# Mutating a nanobody against a Bacillota glutaredoxin

The target is a glutaredoxin from Bacillota: MEKLILFTSNKCPECPPIIEKLENEGIEFRNVDISNSISELKEFLKFRDTESYFDKIKEGGYVGVPTLMDEKGNFYNPVNMDDFQQFK

The starting nanobody, numbered sequentially along its chain: QVQLQESGGGLVQPGGSLRLSCAASGRTDNILAMSWFRQAPGKEREFVATAFVGDDSTFYADSVQGRFTVSRDNAKNTVYLQMNSLKPEDTAVYYCAILSFEESGGLRMYWGQGTQVTVSS

Co-folded model of the target and the binder:
């Protein structure tokens, strides 16, 4: 079963509020913390460096966290979302 | 803040070789990865190779696998790109990039100014 993935970092000030909001809304997700292990960093960067969603983010000097990825491979900026009910 | 300075670009014939260097200076103690990207005229900037600071691992775009080698010198905070068997398709501005932690919190990517590589007969 594919799951919703949230890419985060423990160095990312925008990430904790998103994690809390997903949890409060009862949304099931896998947290990939790119600062936690090199394996998690590599998992993120394989998408970040190949997916066009990230092109302008990288050019602006941003890493690209937090980011949601659904089971179909669509990417979302959770900071810009009012709620996450579409993922229940 | 981190500053990146690329060097080593130039004009080379097909089948030739070049070695690019990128030195990072400033606040370099929190670098996670050092990478090369390239941008051909009229195209989007594309990934080439990454050297991960946390181990000796590397990762390459399919188009350069087996021809390009990324390496780094920890003591100098420098990443290298050895480019062999160059093709006209490799013509681009090559950018160095790093992924780093900032002490004020957060993660940033820093970009160099780019160095031109031209592969032409």
């Amino acid at each position: 079963m594919e799951k919703l993935i949230l890419f985060t970092s423990n160095k990312c000030p925008e990430c904790p509020p998103i994690i809390e909001k997903l949890e409060n809304e009862g949304i099931e997700f896998r947290n990939v913390d790119i600062s936690n292990s090199i394996s998690e960093l590599k998992e993120f960067l394989k998408f970040r460096d190949t997916e066009s969603y990230f092109d302008k983010i990288k050019e602006g000097g941003y890493v690209g966290v937090p980011t949601l990825m659904d089971e179909k491979g669509n990417f979302y900026n959770p900071v810009n979302m009012d709620d996450f009910q579409q993922f229940k | 803040q981190v500053q990146l300075q690329e060097s080593g670009g130039g004009l080379v014939q097909p089948g030739g070789s070049l070695r690019l260097s990128c030195a990072a200076s400033g606040r370099t103690d929190n670098i996670l990865a050092m990478s090369w990207f390239r941008q051909a005229p009229g195209k989007e900037r594309e990934f080439v190779a990454t050297a991960f600071v946390g181990d000796d691992s590397t990762f390459y775009a399919d188009s350069v696998q087996g021809r390009f080698t990324v390496s780094r010198d920890n003591a100098k905070n420098t990443v290298y790109l050895q480019m062999n068997s160059l093709k006209p398709e490799d013509t681009a501005v090559y950018y160095c990039a790093i992924l780093s932690f900032e002490e004020s919190g957060g993660l940033r990517m820093y970009w160099g100014q780019g160095t031109q590589v031209t592969v032409s007969s």

All structures here are computed, and each change in binding reflects a prediction of the variant's interface, not a measurement.

## 1. S57Q + G105Q + R108T

With S57Q + G105Q + R108T, predicted binding was far weaker than for the starting nanobody, which remained the working design. Ser57 in CDR2 had hydrogen-bonded to the target's Lys42. In CDR3, Gly105 had grazed target Lys11, and Arg108 had hydrogen-bonded to the backbone of target Gly61. The variant could not be placed reliably, and no single mutation can be blamed.

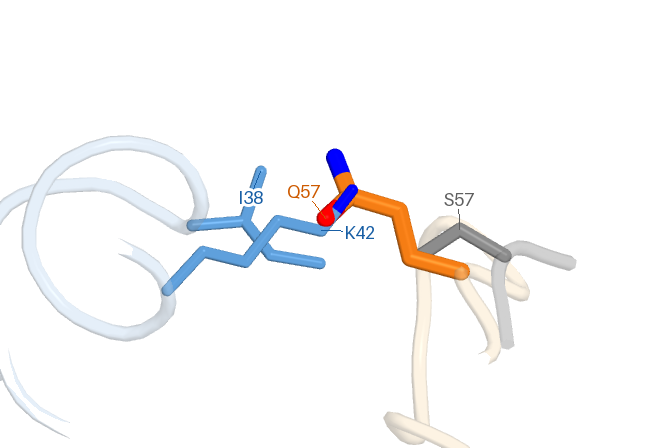
S57Q overlaid on the earlier pose near Ile38 and Lys42, with the old side chain gray, the new one orange and target residues blue. In every panel, a dashed line is a polar contact in that particular model; only those that persist from model to model count as bonds in the text.

## 2. D55I

D55I came out far behind in the prediction. The binder's Asp55, in CDR2, had rested against Ile38 and formed a salt bridge with Lys42 on a target helix. Isoleucine could suit the first neighbor but cannot pair with the second, which may be why no convincing complex emerged.

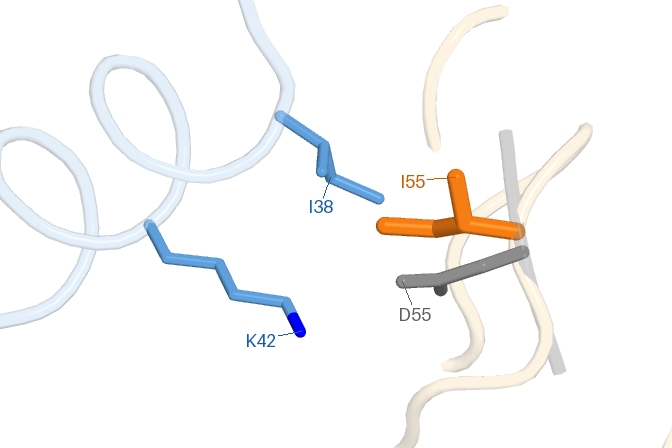
D55I overlaid on the earlier pose, with target Ile38 and Lys42.

## 3. F59Y

F59Y left predicted binding about the same and was not adopted. Both rings lay against the target's Lys46, so the hydroxyl added at this CDR2 position appeared to make little difference.

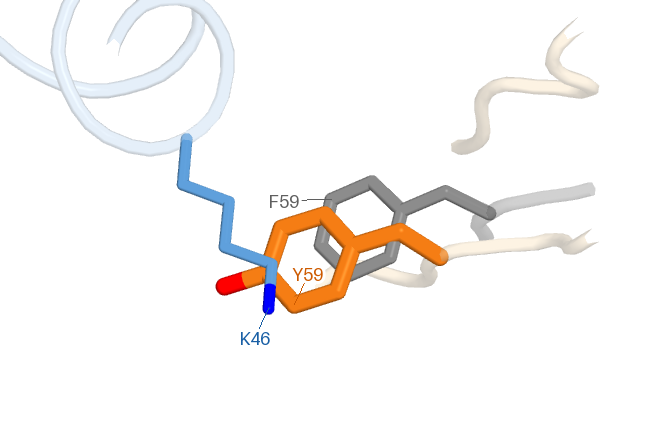
F59Y beside target Lys46.

## 4. F52S

Predicted binding was much weaker with F52S. Phe52, in CDR2, had covered the target's Ile38, Leu41, Lys42 and Leu45, a largely hydrophobic helical face. Small, polar serine probably left that surface uncovered, and the variant had no dependable binding pose.

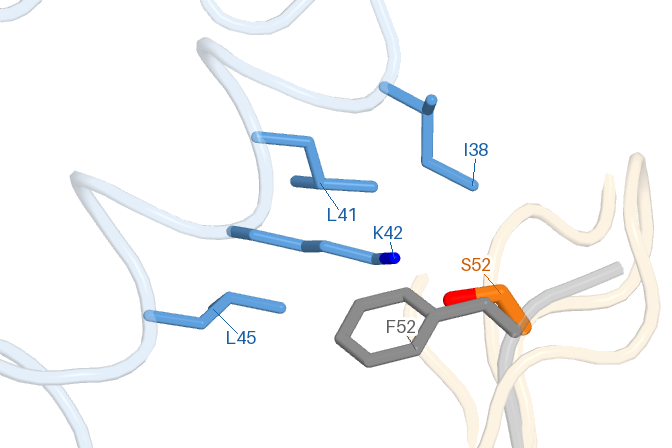
F52S overlaid on the earlier pose, with target Ile38, Leu41, Lys42 and Leu45.

## 5. F52I

F52I also came out behind in the prediction, though less severely. Isoleucine still touched target Leu41 and Lys42 but no longer reached Ile38 or Leu45, and the binder's Phe59 lost its contact with Lys46. Hydrophobicity without the ring's breadth was apparently not enough.

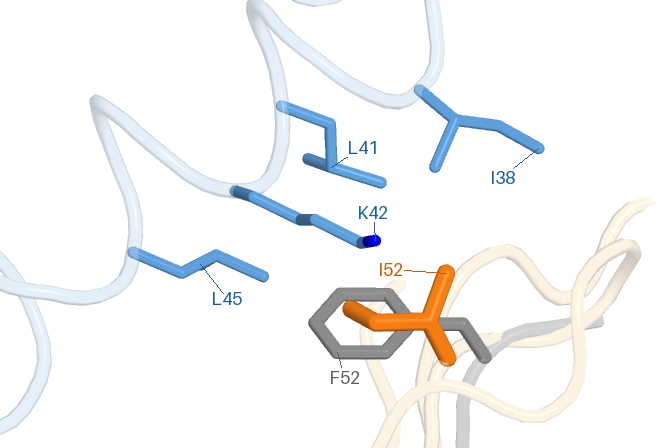
F52I with target Ile38, Leu41, Lys42 and Leu45.

## 6. L99K

L99K made predicted binding far weaker. Leu99, in CDR3, had nestled against Val63 in a target loop. Putting a charge against that nonpolar side chain was probably costly, and the modelled complex became uncertain.

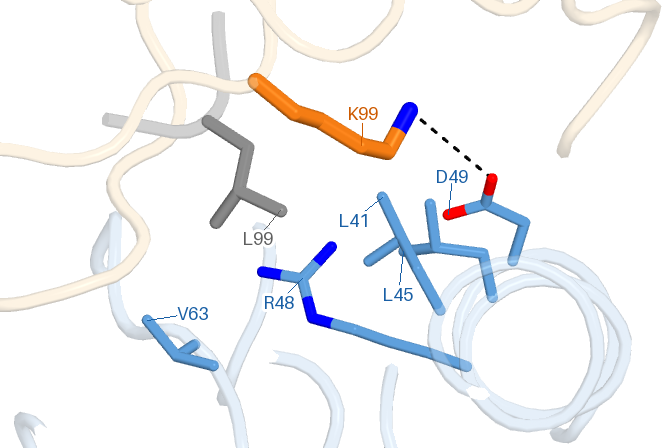
L99K with target Leu41, Leu45, Arg48, Asp49 and Val63.

## 7. M109Q

M109Q came out ahead in the prediction and became the working design. Met109, in CDR3, had leaned on the target's Arg48, Lys58 and Gly61. Glutamine kept both the packing and the backbone-to-backbone hydrogen bond with Gly61, and it formed a hydrogen bond to Arg48. An amide of roughly methionine's length plausibly suits this polar spot better. The gain came even though the Lys58 contact dropped out, as did the bond from the binder's Arg108 to Gly61.

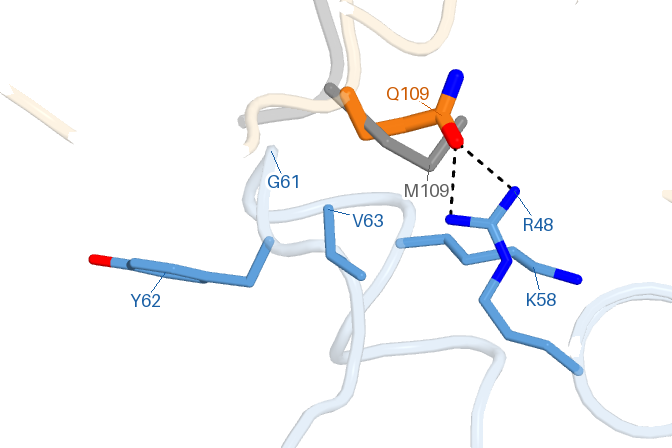
M109Q with target Arg48, Lys58, Gly61, Tyr62 and Val63.

## 8. F52L

Against the new working design, F52L fell far behind in the prediction. Phe52 had been lying on target Leu41, Lys42 and Leu45, whereas the leucine variant found no reliable pose. This again suggests a need for the flat ring, though the contacts do not explain why leucine fared worse than isoleucine had.

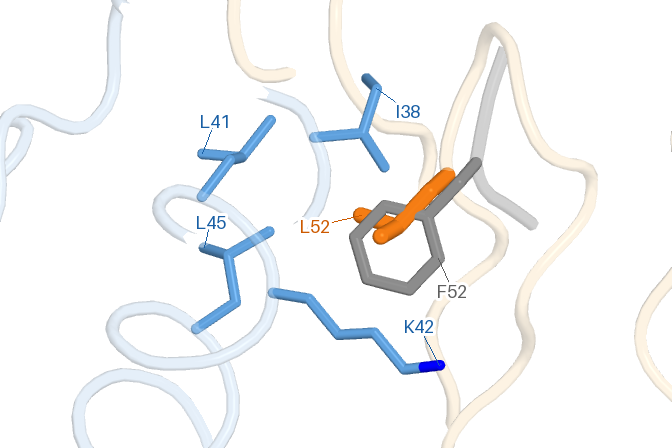
F52L with target Ile38, Leu41, Lys42 and Leu45.

## 9. F52W + L99F + L107Q

Combining F52W + L99F + L107Q gave much weaker predicted binding. Besides Phe52 on the helix, this changed two CDR3 leucines: Leu99, which had touched target Leu45 and Val63, and Leu107, which had touched Ile34 and Val63. No trustworthy complex resulted. The larger rings may have crowded the interface, or glutamine may have spoiled a hydrophobic contact, but their effects cannot be separated.

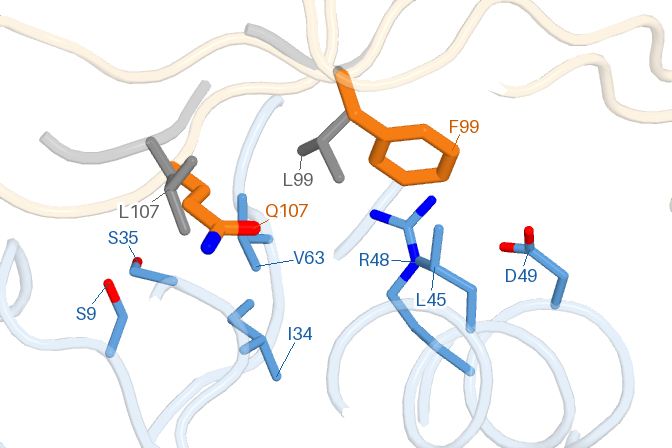
L107Q and L99F overlaid on the earlier pose, with target residues including Ile34, Leu45 and Val63.

## 10. D55M

The prediction put D55M far behind, with its placement on the target unresolved. Like isoleucine, methionine could offer nonpolar surface to target Ile38 but no charge for Lys42. Together, the two substitutions suggest that the salt bridge was the valuable part of Asp55's contribution.

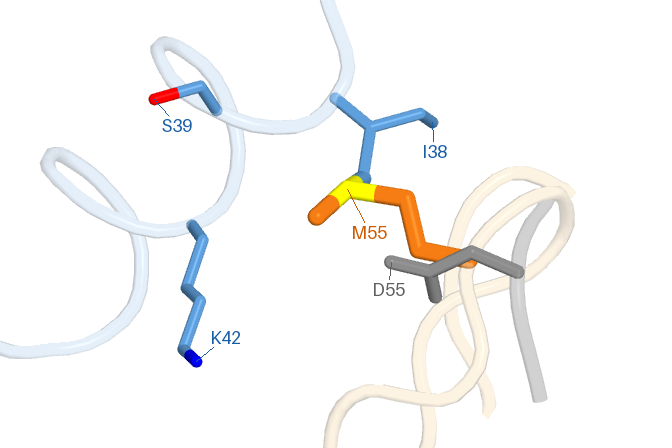
D55M with target Ile38, Ser39 and Lys42.

## 11. F52V

Predicted binding was weaker with F52V. Valine held on to target Lys42 but lost Leu41 and Leu45, and the binder's Leu99 also came away from Leu45. New contacts appeared elsewhere: binder Phe47 met target Thr50, binder Thr50 hydrogen-bonded to target Asp49, and binder Ser57 pressed against Lys42. These evidently did not make up for the ring.

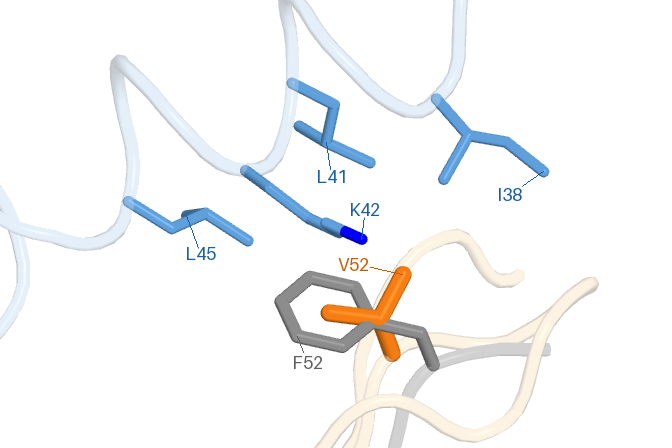
F52V with target Ile38, Leu41, Lys42 and Leu45.

## 12. Q109E

Q109E came out far behind in the prediction. Gln109 had hydrogen-bonded to target Arg48 and sat against Gly61, so glutamate might have been expected to add a salt bridge. Instead, no credible pose was found. The contacts leave this unexplained, though shielding a charge from water may cost more here than the pairing returns.

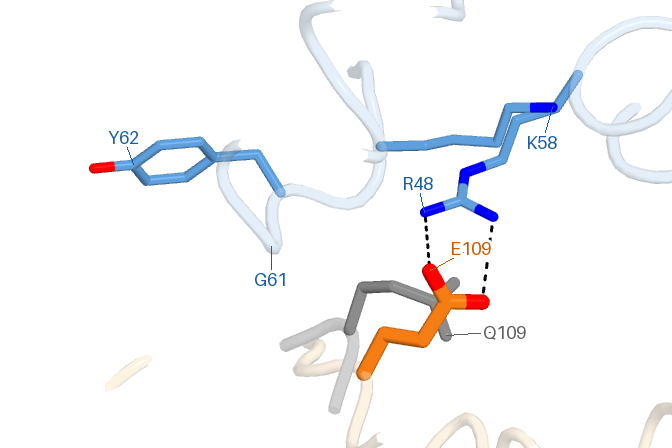
Q109E with target Arg48, Lys58, Gly61 and Tyr62.

## 13. A33F

With A33F, predicted binding became much weaker. Ala33, in CDR1, had only brushed the target's Leu45, a residue already engaged by the binder's Phe52 and Leu99. There was probably no room for another ring, and the variant could not be positioned with confidence.

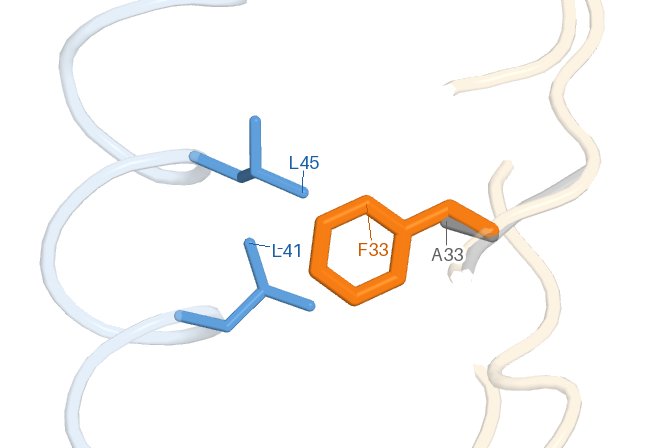
A33F overlaid on the earlier pose, with target Leu41 and Leu45.

## 14. F101L

F101L came out about level in the prediction and was not kept. Phe101, in CDR3, had touched the target loop residues Lys11 and Ser35, while leucine touched only Lys11. Neither the ring nor the Ser35 contact seemed to matter much.

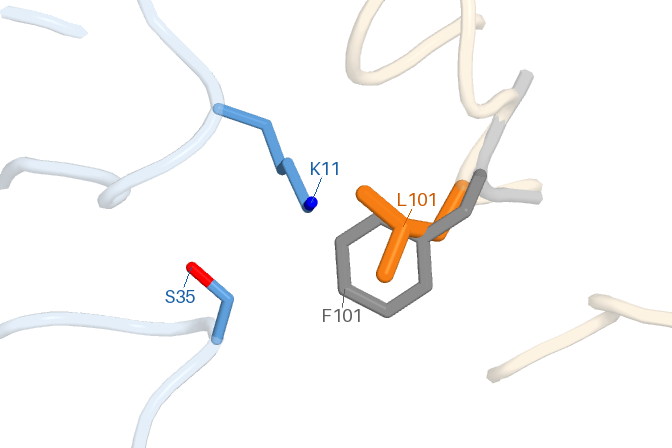
F101L with target Lys11 and Ser35.

## 15. F52T

F52T left predicted binding far weaker. The ring's contacts with target Leu41, Lys42 and Leu45 gave way to an uncertain pose. Threonine resembles valine in shape but fared worse, which suggests that a hydroxyl on this hydrophobic face adds to the cost of losing bulk.

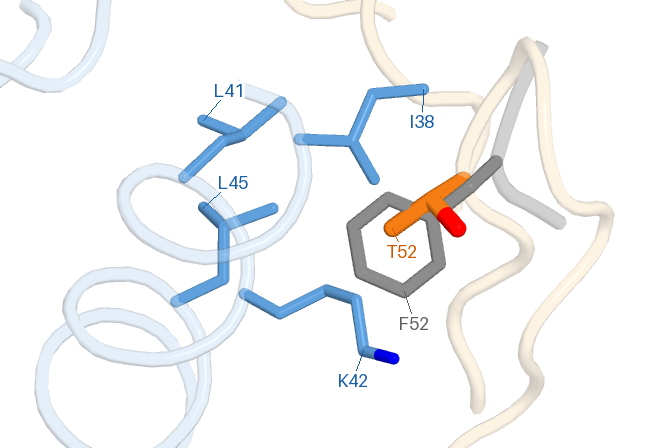
F52T with target Ile38, Leu41, Lys42 and Leu45.

## 16. G106I

G106I came out far ahead in the prediction and became the working design, joining M109Q. Gly106, in CDR3, had made a backbone hydrogen bond with target Lys11 at the start but by now only skimmed it. Isoleucine reached Pro13 in the same target loop, while the binder's Phe101 lost its Lys11 contact. Proline's ring is a good nonpolar partner, so the gain probably came from covering surface that glycine could not, perhaps helped by a stiffer CDR3.

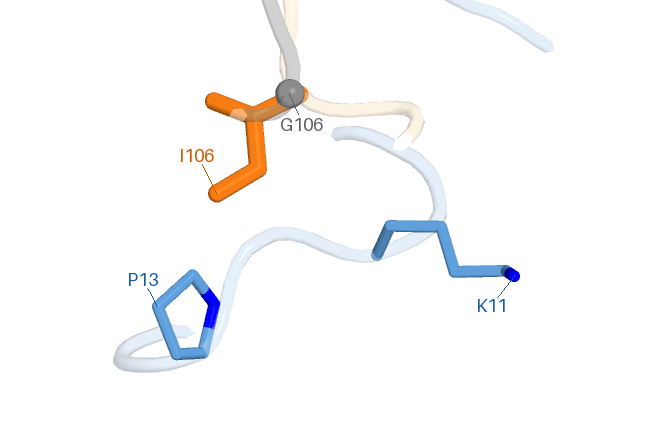
G106I with target Lys11 and Pro13.

## 17. N30G + L99I + F101Y

Predicted binding was stronger with N30G + L99I + F101Y, and all three were carried forward. Position 30, in CDR1, had no lasting target contact before or after. Ile99 kept leucine's contacts with target Leu45 and Val63 and added Arg48, while Tyr101 only grazed Ser35, where phenylalanine had packed. The binder's Gln109 also gained contacts with Lys58 and Tyr62. A closer fit around positions 99 and 109 is a plausible explanation, but none of these mutations was tested alone.

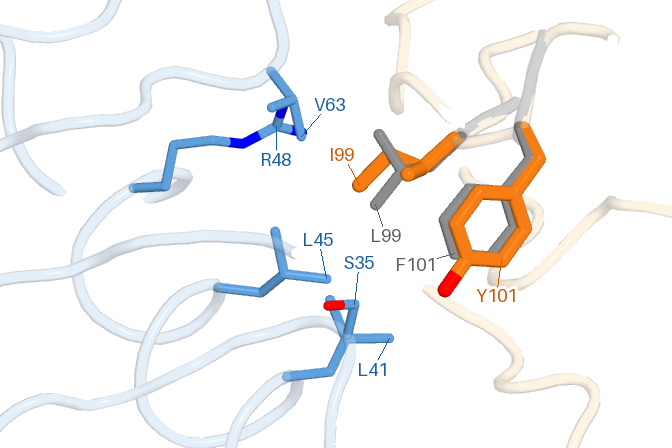
L99I and F101Y with target Ser35, Leu41, Leu45, Arg48 and Val63.

## What the target wants

The best design carried N30G + L99I + F101Y + G106I + M109Q. It had a confidently modelled interface and came out far ahead of the starting nanobody in the prediction.

Its sequence: QVQLQESGGGLVQPGGSLRLSCAASGRTDGILAMSWFRQAPGKEREFVATAFVGDDSTFYADSVQGRFTVSRDNAKNTVYLQMNSLKPEDTAVYYCAIISYEESGILRQYWGQGTQVTVSS

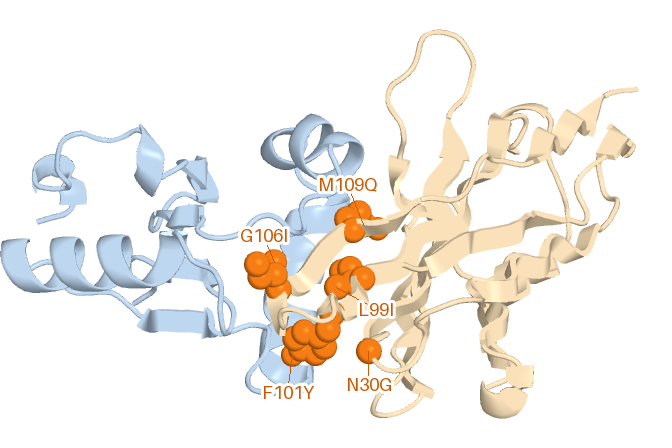
The whole final complex, with the target pale blue, the binder pale orange and the side chains that differ from the start as orange spheres.

On the target's helical face, the predictions favored phenylalanine at binder position 52, spanning Ile38, Leu41, Lys42 and Leu45, and aspartate at 55 to pair with Lys42. In CDR3, they favored isoleucine at 106 against Pro13 and a neutral glutamine at 109, bonding to Arg48 and the Gly61 backbone. The best design also kept aliphatic side chains at 99 and 107 around target Val63.

Binder positions 59 and 101 tolerated conservative changes. The framework residues Phe37, Phe47 and Trp111 covered target Asp49 and Lys58 but were never varied, so their importance is untested.

The predictions argued against smaller or polar side chains at 52, hydrophobic replacements for the charge at 55, lysine at 99, glutamate at 109 and a bulky ring at 33.